# Mutating a minibinder against a TonB C-terminal domain

A tryptophan on a target helix marks one end of this site, which runs past several arginines and a hydrophobic patch to a strand and the C-terminal tail. The target was a TonB C-terminal domain-containing protein from Noviherbaspirillum, and the binder was a helical, 88-residue minibinder.

Target sequence: MLSALAAFPAFAVDPDSFRERVLLARDAQDDEQFHSYTEQMAREAGQHFAHTMRKCWTQSQRDPKPFVLVADIGADGRPHDVAVKPAHGAARCFASGFAAVRYLPPPEYPDRDGFPVMVRIGGHK

Starting binder: MDEEVDKFYDNTEEVLDLIFEKYYPDLPEEQREEIKFDEKIQAAKITANIAGKRKLKSAEKSLIKVISETLGVSEEEIKKLFEEVKNQ

All complexes were modeled, and every binding outcome is a prediction drawn from them, not a measurement. Each mutation was made in the binder and compared with the working design, the best one up to that point.

## 1. E39D

Against the starting design, E39D was predicted to lose on binding. In helix 3, the binder's E39 had hydrogen-bonded to target H51 and packed against H51 and R54. The variant could not be placed confidently, but aspartate may be too short to reach these partners.

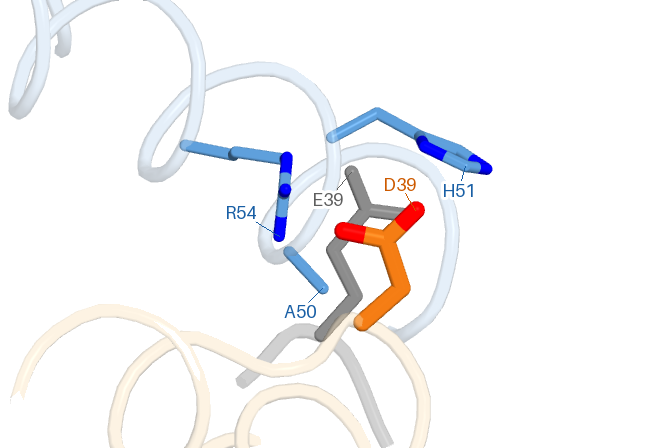
E39D beside target A50, H51 and R54, with the old side chain gray, the new one orange and target residues blue. Throughout, dashed lines are the polar contacts of just the one model drawn; the text goes by what most predictions agree on, which may be fewer bonds.

## 2. E13L

The E13L variant was dropped, as it was expected to bind worse. E13, in helix 1, had only grazed target K125, and the leucine variant's placement was uncertain. So faint a contact hardly explains the loss.

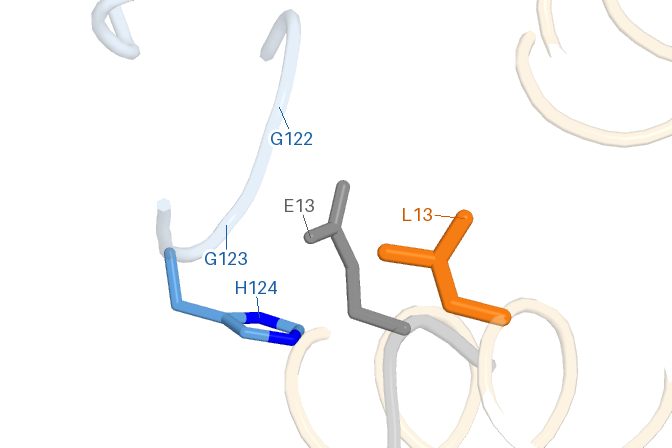
E13L with target G122, G123 and H124.

## 3. I46F

The interaction made by I46F kept about the same predicted strength. In helix 3, I46 had packed against target F49, A50 and I121; phenylalanine kept these and added V119. Elsewhere, binder Y9 and D10 lost hydrogen bonds to the target backbone while E13 gained one to target H124, so the changes may have canceled. I46 stayed.

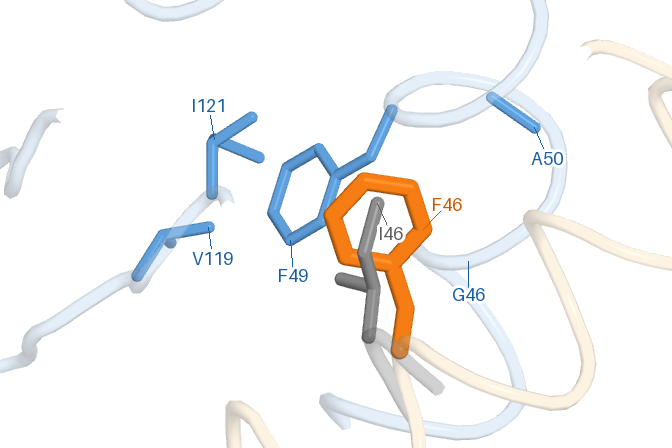
I46F among target G46, F49, A50, V119 and I121.

## 4. E34R

The computed outcome of E34R was a loss of binding. In helix 2, E34 had formed salt bridges with target R54 and R62 and rested against W57. No reliable pose emerged, though a positive charge facing two arginines would plausibly be repelled.

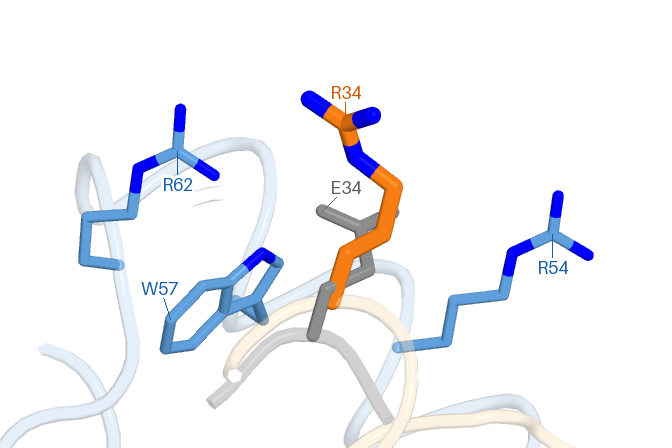
E34R with target R54, W57 and R62.

## 5. K55R

Against the working design, K55R likely lost on binding. K55, in helix 4, had lain against the target's E39. Arginine keeps the charge but has a broader tip, which may have fitted poorly; the modeled pose was too uncertain to tell.

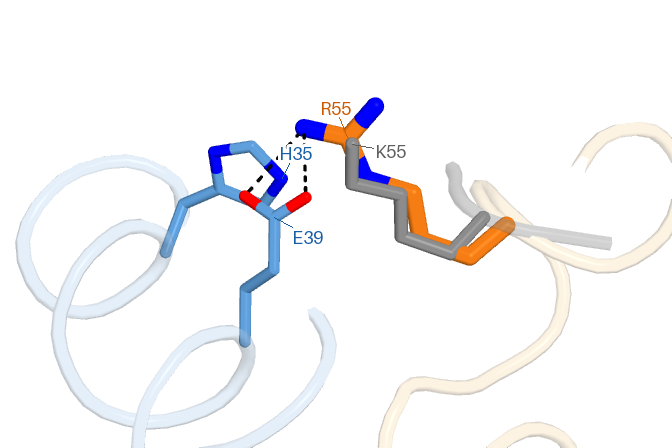
K55R near target H35 and E39.

## 6. E14D

The E14D variant brought no predicted gain or loss and was not kept. E14, in helix 1, had only brushed target K125, and the shorter aspartate made no lasting contact. Binder D10 also let go of target H124, apparently at little cost.

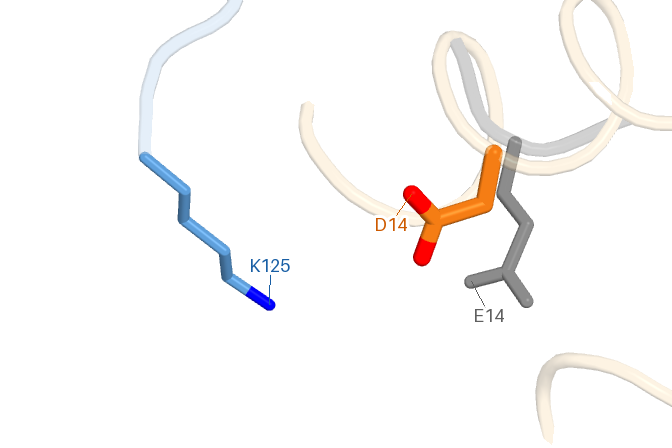
E14D near target K125.

## 7. V5Q

With V5Q, the interaction gained predicted strength, and this became the working design. V5, in helix 1, had made no consistent target contact, whereas glutamine just reached target Q29. Later models showed a hydrogen bond between them, suggesting that a longer, polar side chain suited this spot.

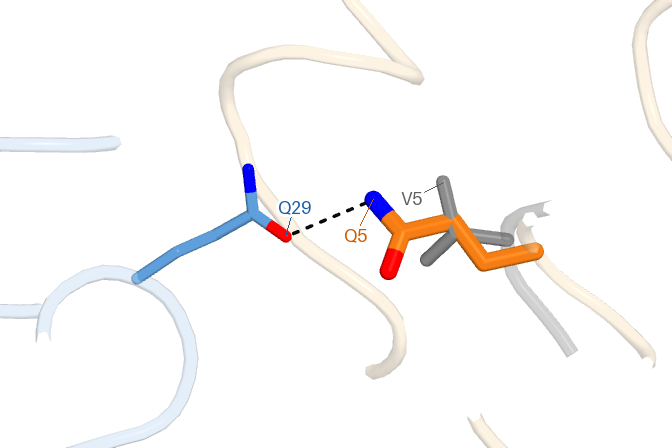
V5Q beside target Q29.

## 8. T47V

The outcome of T47V was a large loss of predicted binding. In the working design, T47 of helix 3 had packed on target A42 and hydrogen-bonded to its backbone. The variant had no dependable pose, but valine is nearly the same shape as threonine, which points to the missing hydroxyl as the cause.

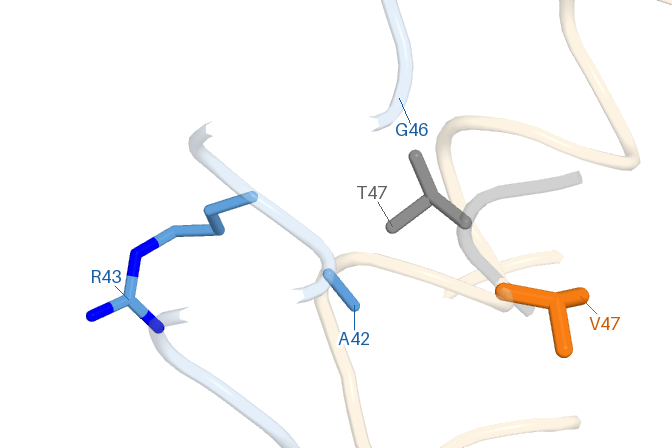
T47V, laid onto the earlier design's pose, with target A42, R43 and G46.

## 9. Q42E

Q42E was predicted to lose heavily against the working design. Q42, in helix 3, had packed against target A50, and the variant could not be positioned with confidence. A charge may have been costly against this nonpolar surface.

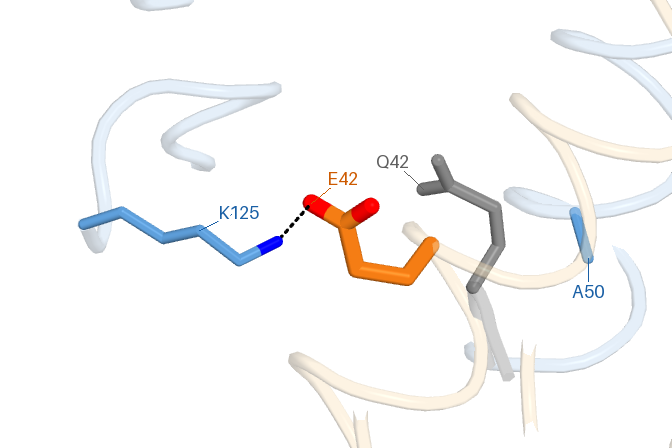
Q42E with target A50 and K125.

## 10. N49E

The N49E variant was set aside as a weaker predicted binder. N49, in helix 3, had hydrogen-bonded to the backbone of target R120. Glutamate still packed on R120 and kept a backbone hydrogen bond with target Q29, but lost the bond to R120, probably because a carboxylate cannot donate one as an amide can.

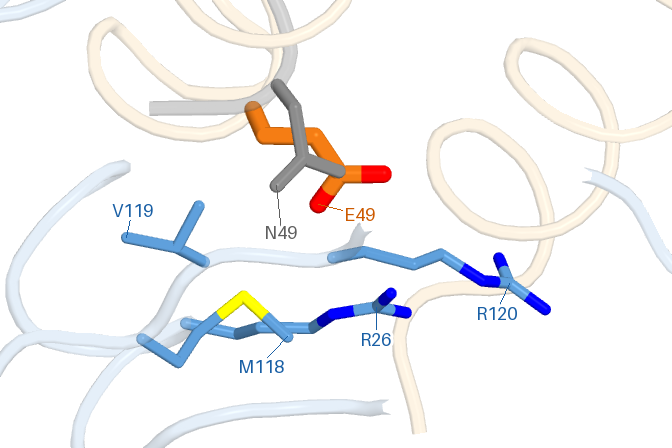
N49E with target R26, M118, V119 and R120.

## 11. F37M

The modeled interaction grew stronger with F37M, which joined V5Q in the working design. In helix 2, both residues packed on target W57 and made a backbone hydrogen bond with target R54. The only new contact was between binder E39 and target A50. Flexible methionine may have let the neighboring helix settle closer.

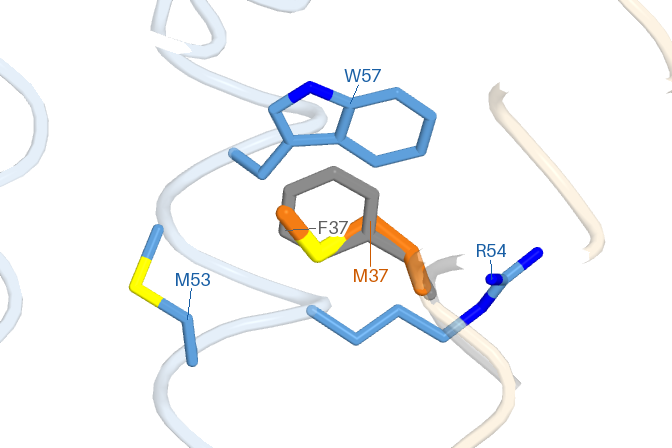
F37M with target M53, R54 and W57.

## 12. N49Q

The outcome of N49Q was no real change in predicted binding, so N49 stayed. Glutamine kept the packing and backbone bond to target R120 and added V119, but lost the link to Q29. Binder Q5 and Y9 also lost hydrogen bonds, while Y9 found a new one and K55 formed a salt bridge with target E39. Alongside N49E, this suggested that the amide mattered more than the length.

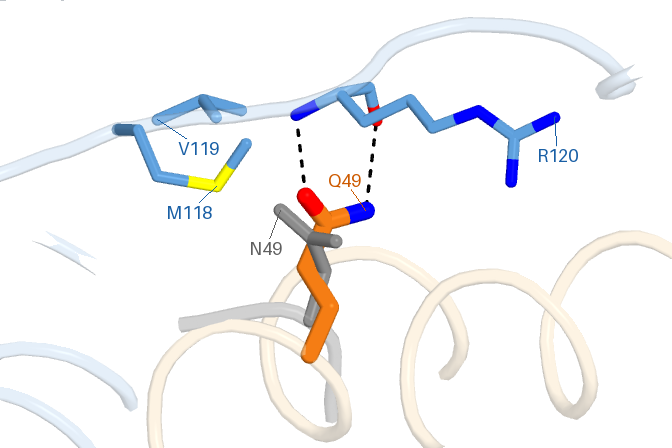
N49Q with target M118, V119 and R120.

## 13. Y9I

Against the working design, Y9I won by a wide predicted margin and was carried forward. In helix 1, isoleucine kept the tyrosine's packing on target R120 and G122 but gave up its hydrogen bond to the R120 backbone. Binder D6 gained packing on R120, N49 reached target V119, and A51 made a backbone hydrogen bond with target T38. The smaller side chain probably allowed a closer fit along the strand.

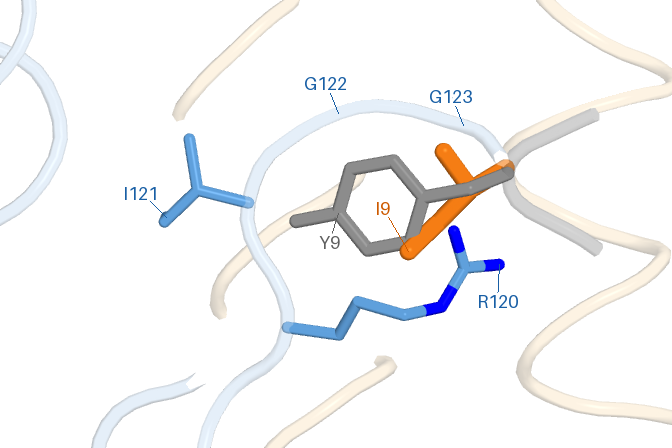
Y9I along target R120, I121, G122 and G123.

## 14. M37F

The M37F variant was expected to bind worse and was dropped. The restored phenylalanine kept target W57 and reached M53 and P64, but lost methionine's packing on target R54. Binder E30, E39 and N49 lost contacts with target R62, A50 and V119, respectively. The rigid ring seemed to gain local packing at the expense of the wider fit.

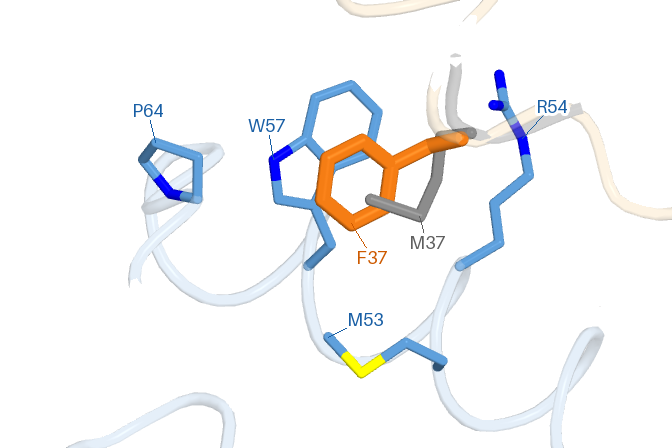
M37F with target M53, R54, W57 and P64.

## 15. D2Q

The interaction lost much of its predicted strength with D2Q, so D2 stayed. This residue, in the N-terminal loop, had sat near the like-charged target D30, while glutamine made no stable contact. The binder shifted, losing contacts with target R62, W57 and A50. The local contacts do not explain why removing an apparent repulsion hurt.

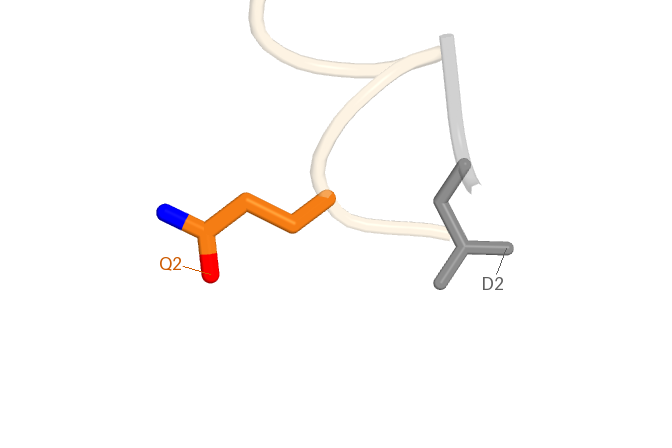
D2Q, with the old binder laid onto the new pose and no target residue close enough to draw.

## 16. Q5V

The outcome of Q5V was a large drop in computed binding, and Q5 was retained. Valine traded the hydrogen bond to target Q29 for packing on R26. Although binder I46 gained contact with target A50, I9 lost G122, E30 lost R62 and E39 lost A50. The glutamine may have helped hold the whole binder in position.

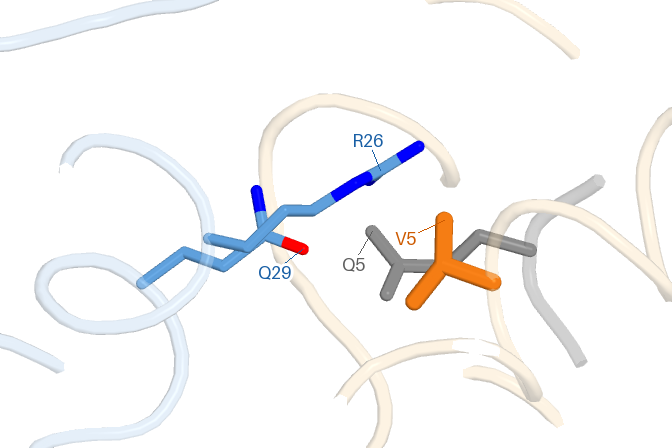
Q5V with target R26 and Q29.

## The resulting design

The best design overall was V5Q/Y9I/F37M, with a confidently modeled interface and far better predicted binding than the start.

Final binder: MDEEQDKFIDNTEEVLDLIFEKYYPDLPEEQREEIKMDEKIQAAKITANIAGKRKLKSAEKSLIKVISETLGVSEEEIKKLFEEVKNQ

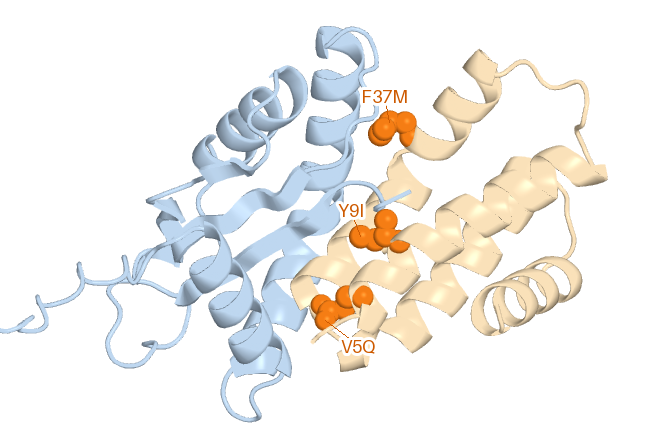
The whole final complex, with the target pale blue, the binder pale orange and side chains that differ from the start as orange spheres.

## What the target wants

Along the target's strand and nearby Q29, the predictions favored glutamine at binder position 5, compact isoleucine at 9 and an amide at 49. In the center, they favored threonine at 47 and neutral glutamine at 42. Position 46 accepted either isoleucine or phenylalanine against the hydrophobic patch around target F49 and I121. Toward target H51, R54, W57 and R62, they favored glutamates at binder positions 34 and 39 and flexible methionine at 37.

The predictions disfavored the aromatic residues tried at binder positions 9 and 37, valine at 5 or 47, glutamate at 42 or 49, arginine at 34 and a shorter acid at 39. They also favored keeping binder D2, E13 and K55 over the replacements tried, for reasons the contacts left unclear.